# Side-chain requirements for a nanobody against an Aneurinibacillus ComFB protein

A helical surface that mixes charged, polar and hydrophobic groups poses a problem of compensation: a binder must cover the nonpolar patches while replacing the water it strips from their polar neighbours. Such a site was examined on a late competence development ComFB family protein from Aneurinibacillus, using a 119-residue nanobody. All structures, and all effects on binding, were computed rather than measured.

Target sequence (possibly one domain of the protein): MSVINAMENVVKHYFSEFEERQYLKCNCEHCKNDILAIALNQLPSKYVSTAIGEVYMKTLMMDKQVESDVLKEITNAAMIVEKNPHHN

Starting nanobody: QVQLVESGGGLVQAGGSLRLSCGASGTIDIIFIMGWYRQASGKQRELVASINIYGNSKYADSVKGRFTISRDNAKNTVYLQMNSLKPEDTAVYYCKAYLQARGEVGDYWGQGTQVTVSS

Modelled complex:
């Protein structure tokens, strides 16, 4: 039995869609991880401790307000990282 | 139906100024990013400036210090103040918005407005 933050998977999902539609000046893994971290720190955690975590994540992904909140933070995080990249 | 309408283009002498406006209309939930792209004859379309919902902005190196992007969230409108214009700024300027409308996320483009800078 484990506890996961369902928001991490939701944010990763919308980040992959964002990458397909929006230009990123740097696509290195370090810059991508910085974007994810900044975005996650501006979003509420959704911890789940059961095997139903995948169902719960699917419920979150069907919520259009969750989508807009997540994309708002991803787009802001991407601009922050672009100005101050930490490349590897 | 979401529509982006640009205005403010025209002919101006080098060293002059223009202010472009782009309004987004329709049933819009939220606009994540608005911005301006330009395409000179025979060249690829390039980003000029963009601004997100928090007011963070970015600029092409060629326009930094001369152009200023701003946003009026209440009117769903973005502005590009273009100062110290040069002949190389001559292009069609396109508004772009990355937004959610009626629950669907997508990219939208305006039809473009011509900016011509004479020497």

Residues were numbered sequentially along each chain, without an antibody numbering scheme. Every replacement was made in the nanobody, and each variant was compared with the template, the best design up to that point. CDR1, CDR2 and CDR3 denote the nanobody's binding loops.

## 1. p.Gly103Asp

The model suggested that p.Gly103Asp left affinity far lower than before. In CDR3, the backbone of Gly103 had hydrogen-bonded to target Lys64. Although an acid might seem a natural partner for lysine, the variant had no reliable binding pose. The loop may have needed glycine's flexibility or small size. The starting design remained the template.

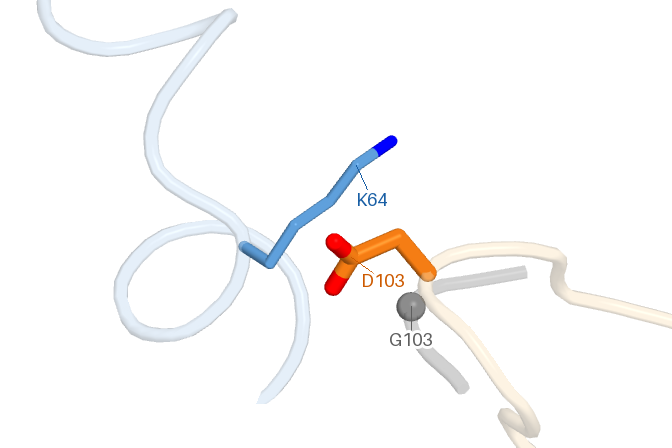
The p.Gly103Asp variant laid onto the earlier pose beside target Lys64, with the old side chain in gray, the new in orange and the target in blue. Dashes in these pictures mark polar contacts in a single prediction; a bond that most other predictions lack is treated as absent in the text.

## 2. p.Ser57Thr and p.Gly106Thr

As for p.Ser57Thr with p.Gly106Thr, the nanobody was predicted to bind far better. Neither site changed its own contacts: position 57 in CDR2 kept a backbone hydrogen bond to target Lys83, and position 106 in CDR3 still only grazed target Arg21.

The differences lay elsewhere. Nanobody Ile30 gained packing against target Lys72, Ile33 reached target Tyr23, and Lys58 hydrogen-bonded to the Tyr23 backbone, while nanobody Tyr98 and Asp107 lost contact with target Gln22. Threonine's branched side chain may have steadied the loops, but neither replacement could be credited alone. Both were carried into the new template.

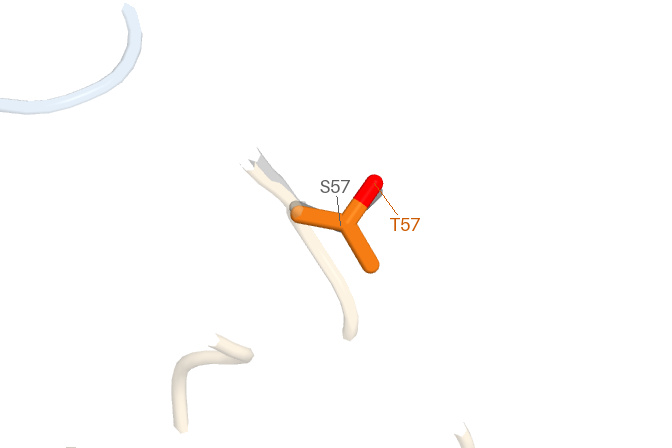
The p.Ser57Thr replacement, with no target residue near enough to be drawn.

## 3. p.Asp107Thr

With p.Asp107Thr in place, predicted binding fell sharply. In the template, Asp107 of CDR3 formed a salt bridge with target Arg21, and both hydrogen-bonded to and lay against Tyr23, a target loop residue. Threonine could offer a hydroxyl but no charge, which probably explained why no dependable complex emerged. Aspartate was retained.

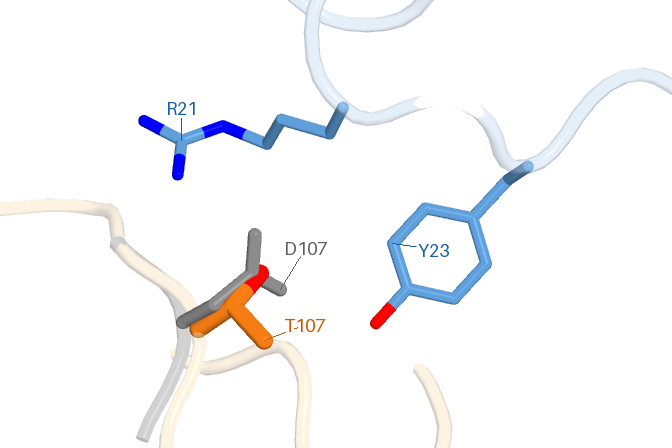
The p.Asp107Thr replacement beside target Arg21 and Tyr23.

## 4. p.Ile33Pro and p.Asp107Ala

The mutant carrying p.Ile33Pro and p.Asp107Ala was expected to bind much less avidly than the template. Ile33 of CDR1 had nestled against target Phe18, Tyr23 and Thr75. Proline would shrink that hydrophobic contact and constrain the backbone, while alanine would remove the carboxylate facing target Arg21. Either could have accounted for the uncertain pose, and neither was kept.

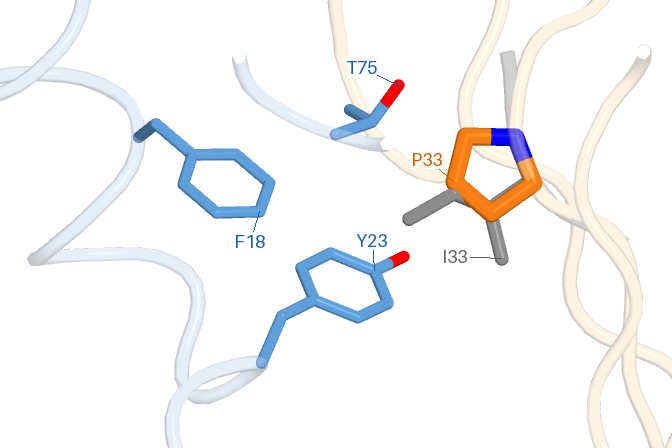
The p.Ile33Pro replacement, laid onto the earlier pose, with target Phe18, Tyr23 and Thr75.

## 5. p.Gln100Phe

The model indicated that p.Gln100Phe greatly lowered affinity. Gln100 of CDR3 made only glancing contact with target Lys64, Glu67 and Ser68 in the template, yet the phenylalanine variant could not be placed with confidence. An aromatic ring probably suited this polar stretch of helix poorly, since it would shield these groups from water without supplying hydrogen bonds. The template was unchanged.

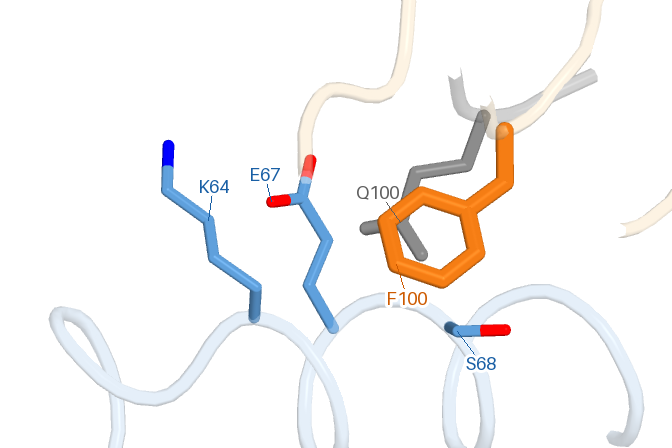
The p.Gln100Phe replacement near target Lys64, Glu67 and Ser68.

## 6. p.Phe32Asn

As for p.Phe32Asn, computed binding ended up far weaker. The ring of Phe32 in CDR1 had rested on target Ser68, Leu71 and Lys72, residues on neighbouring helical turns. A small, polar asparagine presumably could not cover the leucine or the hydrocarbon stem of the lysine. No convincing pose was obtained, and phenylalanine stayed.

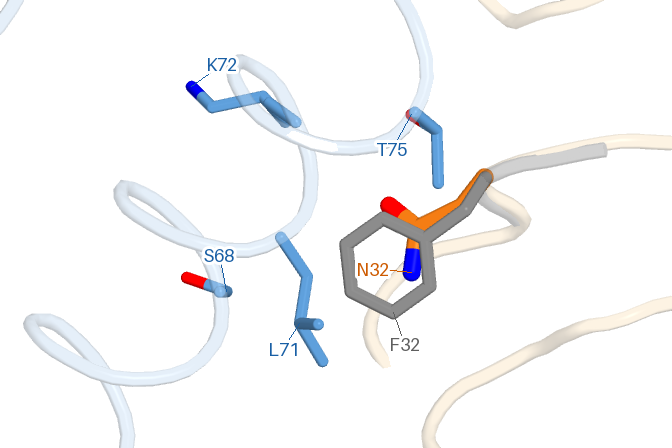
The p.Phe32Asn variant laid onto the earlier pose, with target Ser68, Leu71, Lys72 and Thr75.

## 7. p.Asn52Lys

With p.Asn52Lys in place, modelled binding dropped steeply. Asn52 of CDR2 had hydrogen-bonded to target Asn76 and packed against Met79. A compact amide can both donate and accept hydrogen bonds, whereas lysine is longer, charged and only a donor. That mismatch plausibly explained the lack of a well-defined complex, and the replacement was discarded.

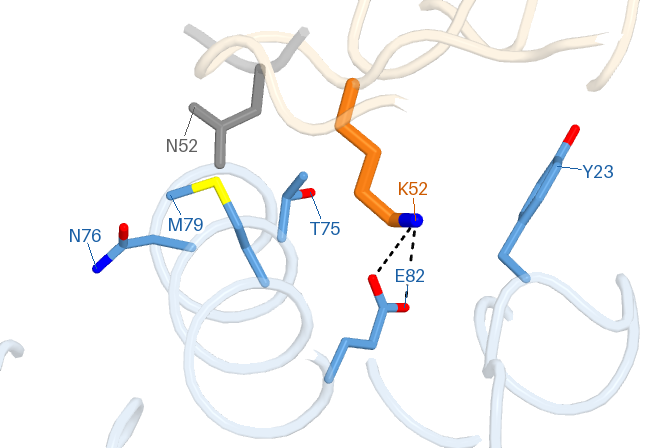
The p.Asn52Lys replacement among target Tyr23, Thr75, Asn76, Met79 and Glu82.

## 8. p.Asp107Glu

The p.Asp107Glu mutant was predicted to bind less avidly than the template. Glutamate preserved the salt bridge to target Arg21 and both interactions with Tyr23, and added packing against Arg21, although nanobody Lys96 lost its packing on Tyr23. The contacts did not clearly explain the decline; the longer side chain may have been costlier to hold in position. The loss was smaller than with threonine, suggesting that charge mattered most and length next. Asp107 was kept.

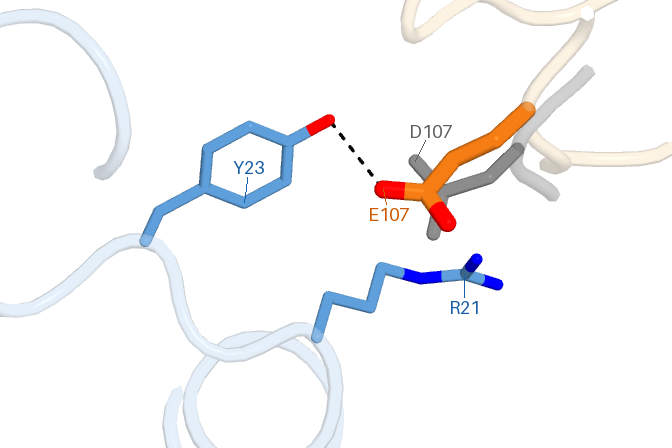
The p.Asp107Glu replacement with target Arg21 and Tyr23.

## 9. p.Gln100Arg

The model suggested that p.Gln100Arg left affinity higher than before. Where glutamine had merely skimmed the target helix, arginine formed a salt bridge with Glu67 and hydrogen bonds to Ser68 and the backbone of Lys64. Its long reach and guanidinium group, positively charged and rich in donors, apparently matched this cluster of acceptors. These gains seemed to outweigh the packing lost by nanobody Ile30, Lys96 and Val105 on target Lys72, Tyr23 and Glu67, respectively. This variant became the template.

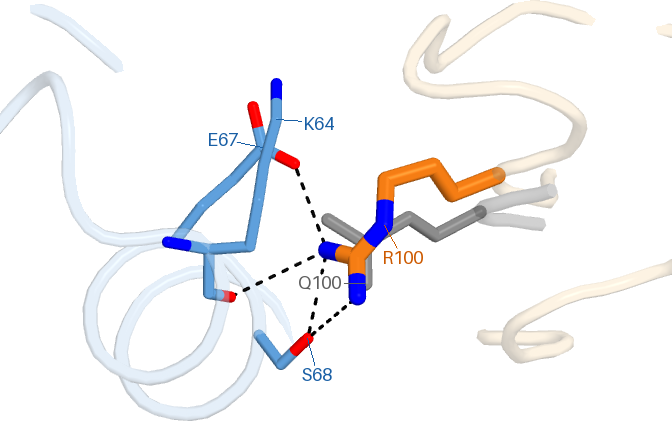
The p.Gln100Arg replacement beside target Lys64, Glu67 and Ser68.

## 10. p.Arg100Leu

As for p.Arg100Leu, the nanobody was computed to bind far worse. Leucine could reproduce neither the salt bridge to target Glu67 nor the hydrogen bonds to Ser68 and Lys64, and no trustworthy pose resulted. Together with the phenylalanine variant, this implied that position 100 needed polarity rather than hydrophobic bulk. Arginine was retained.

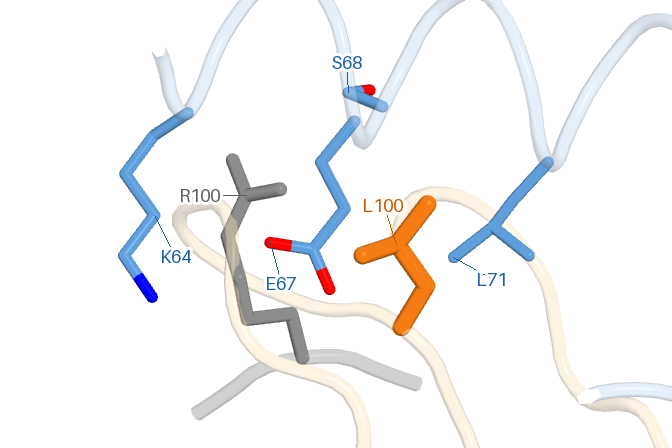
The p.Arg100Leu replacement with target Lys64, Glu67, Ser68 and Leu71.

## 11. p.Ile30Val and p.Ser50Ala

With p.Ile30Val and p.Ser50Ala in place, predicted binding stayed about level. Ile30 of CDR1 had brushed target Ser68 and Lys72, whereas valine brushed only Ser68. At position 50 in CDR2, serine and alanine alike scarcely reached target Met79. Nanobody Lys96 regained its packing on target Tyr23. Trimming these marginal side chains seemed to cost little, but the pair offered no clear advantage and was not adopted.

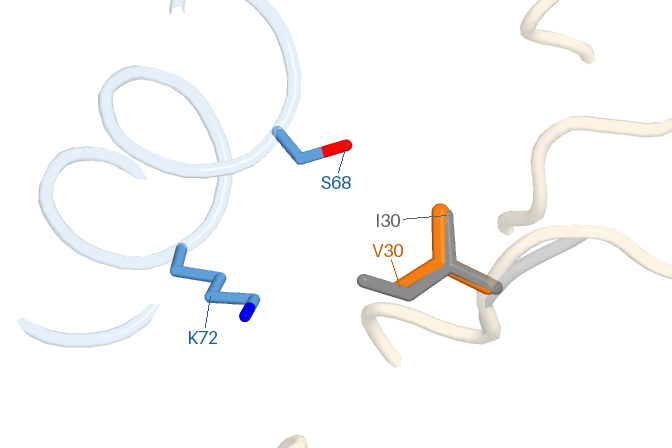
The p.Ile30Val replacement near target Ser68 and Lys72.

## 12. p.Ile33Tyr

The p.Ile33Tyr mutant was expected to bind far less avidly than the template. Tyrosine might have added aromatic contacts where isoleucine met target Phe18, Tyr23 and Thr75, but the model found no secure arrangement. The space was probably too confined for a long, rigid ring bearing a hydroxyl. Isoleucine remained.

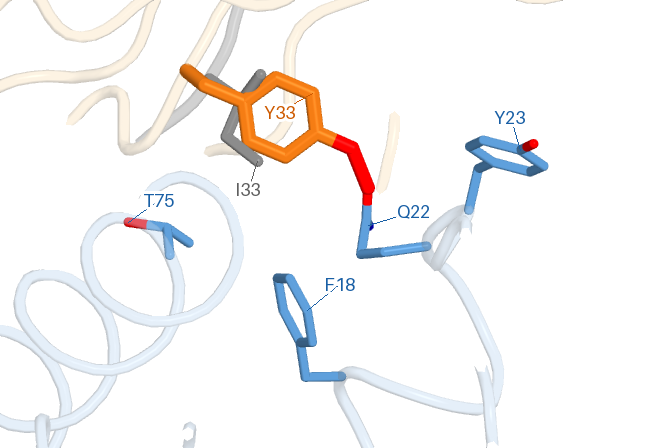
The p.Ile33Tyr replacement among target Phe18, Gln22, Tyr23 and Thr75.

## 13. p.Lys96Asp and p.Asp107Pro

The model indicated that p.Lys96Asp with p.Asp107Pro left affinity much reduced. Lys96 of CDR3 had lain at the fringe of target Arg21 and Tyr23, both closely engaged by Asp107. An acid at position 96 evidently did not rescue the variant, whose pose was unresolved. Loss of the Asp107 carboxylate was a plausible cause, though charge reversal and proline's backbone constraint could also have contributed. Both replacements were dropped.

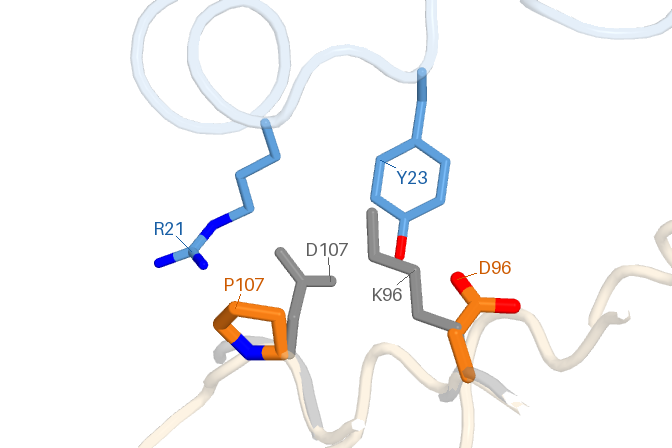
The p.Asp107Pro and p.Lys96Asp replacements, laid onto the earlier pose, with target Arg21 and Tyr23.

## 14. p.Phe32Asn and p.Gly103Glu

As for p.Phe32Asn combined with p.Gly103Glu, modelled binding was far poorer. The variant gave up the ring covering target Ser68, Leu71 and Lys72, and put an acid where glycine now only grazed target Lys64. It yielded no credible pose. Because p.Phe32Asn alone had done the same on an earlier template, little could be inferred about the glutamate. The template stood.

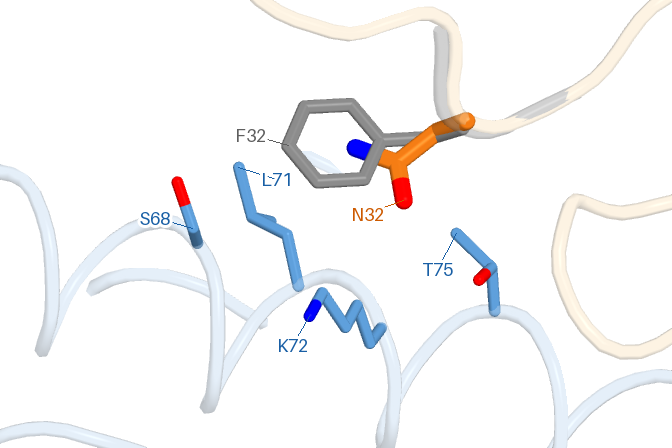
The p.Phe32Asn replacement, laid onto the earlier pose, beside target Ser68, Leu71, Lys72 and Thr75.

## 15. p.Thr106Tyr

With p.Thr106Tyr in place, computed binding fell markedly. In the current template, Thr106 hydrogen-bonded to target Arg21. Tyrosine made only slight contact there, and nanobody Ile33 also lost its packing against target Phe18. The bulky ring may have shifted CDR3 and loosened the neighbouring hydrophobic contact. Threonine was kept.

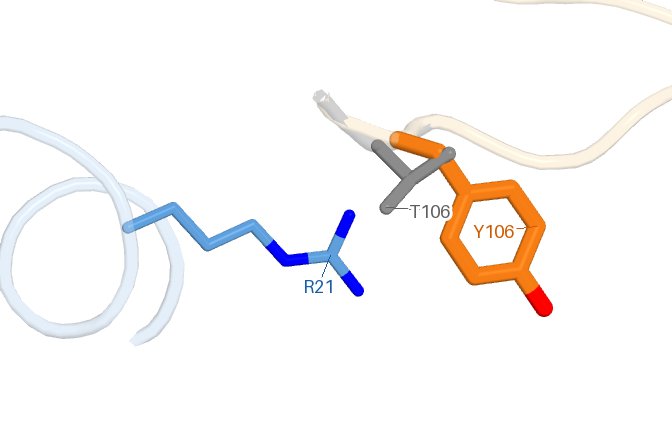
The p.Thr106Tyr replacement beside target Arg21.

## 16. p.Ile33Gln

The p.Ile33Gln mutant was predicted to bind much less avidly than the template. It set a polar amide where isoleucine had packed against target Phe18, Tyr23 and Thr75, and its placement on the target was uncertain. Taken with the tyrosine result, this suggested that the position called for both nonpolar character and a compact shape. The replacement was not retained.

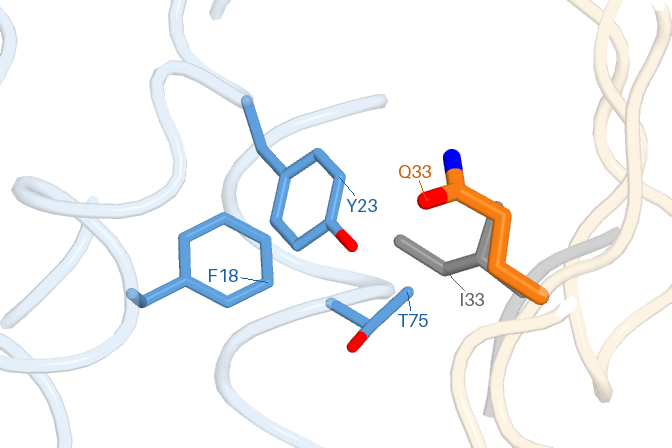
The p.Ile33Gln replacement with target Phe18, Tyr23 and Thr75.

## 17. p.Tyr54Thr and p.Ala97Leu

The model suggested that p.Tyr54Thr with p.Ala97Leu left affinity far lower than before. Tyr54 of CDR2 had spanned target Lys72, Glu73 and Asn76, hydrogen-bonding to Glu73. Threonine still touched Lys72 and hydrogen-bonded to Asn76, but no longer reached Glu73. In CDR3, Ala97 had lightly touched target Tyr23, whereas leucine made no consistent contact.

Nanobody Val105 regained packing on target Glu67, but Phe32 lost target Lys72, and Asn56 lost target Met79 and Lys83. Either the smaller residue at 54 or the larger one at 97 could have disturbed the fit, and neither was carried forward.

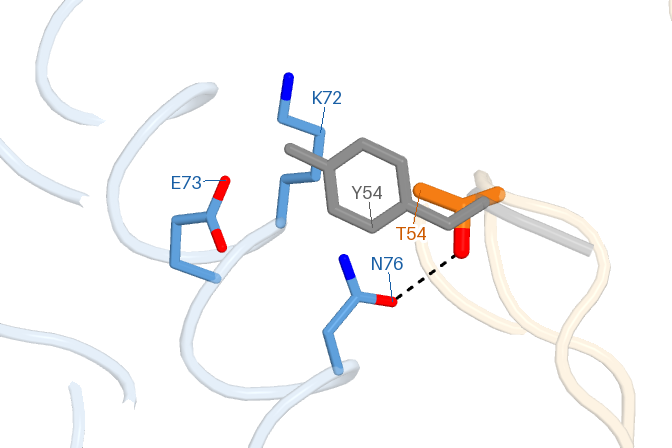
The p.Tyr54Thr replacement with target Lys72, Glu73 and Asn76.

## The resulting design and the requirements of the site

The best design overall was variant 9, which carried p.Ser57Thr, p.Gln100Arg and p.Gly106Thr. Its interface was modelled with confidence, and it was predicted to bind far better than the starting nanobody.

Final sequence: QVQLVESGGGLVQAGGSLRLSCGASGTIDIIFIMGWYRQASGKQRELVASINIYGNTKYADSVKGRFTISRDNAKNTVYLQMNSLKPEDTAVYYCKAYLRARGEVTDYWGQGTQVTVSS

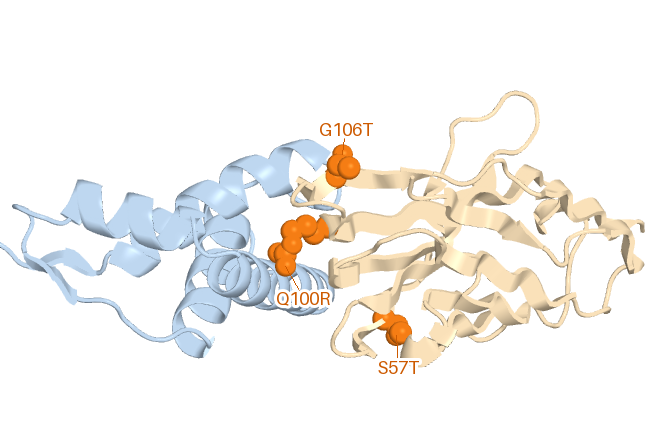
The final complex, with the target in pale blue, the nanobody in pale orange and the side chains that differ from the start as orange spheres.

The predictions favored a hydrophobic centre in the nanobody: an aromatic Phe32 over target Leu71 and Lys72, and a compact, nonpolar Ile33 against target Phe18, Tyr23 and Thr75. Nanobody Ile53 and Tyr98 added packing, although neither was varied.

Around that centre, they favored matched charges in CDR3, with a long cation, Arg100, facing target Glu67 and a short acid, Asp107, facing target Arg21. Threonines at nanobody positions 57 and 106 were beneficial as a pair. In CDR2, the small amide of Asn52 suited target Asn76 and Tyr54 reached target Glu73, while the unvaried Asn56 and Lys58 engaged target Lys83 and Glu82, respectively.

The predictions argued against aspartate at nanobody position 103, hydrophobic residues at 100, a small polar residue at 32, a polar or bulky one at 33, lysine at 52, a large ring at 106, and any removal or lengthening of the acid at 107.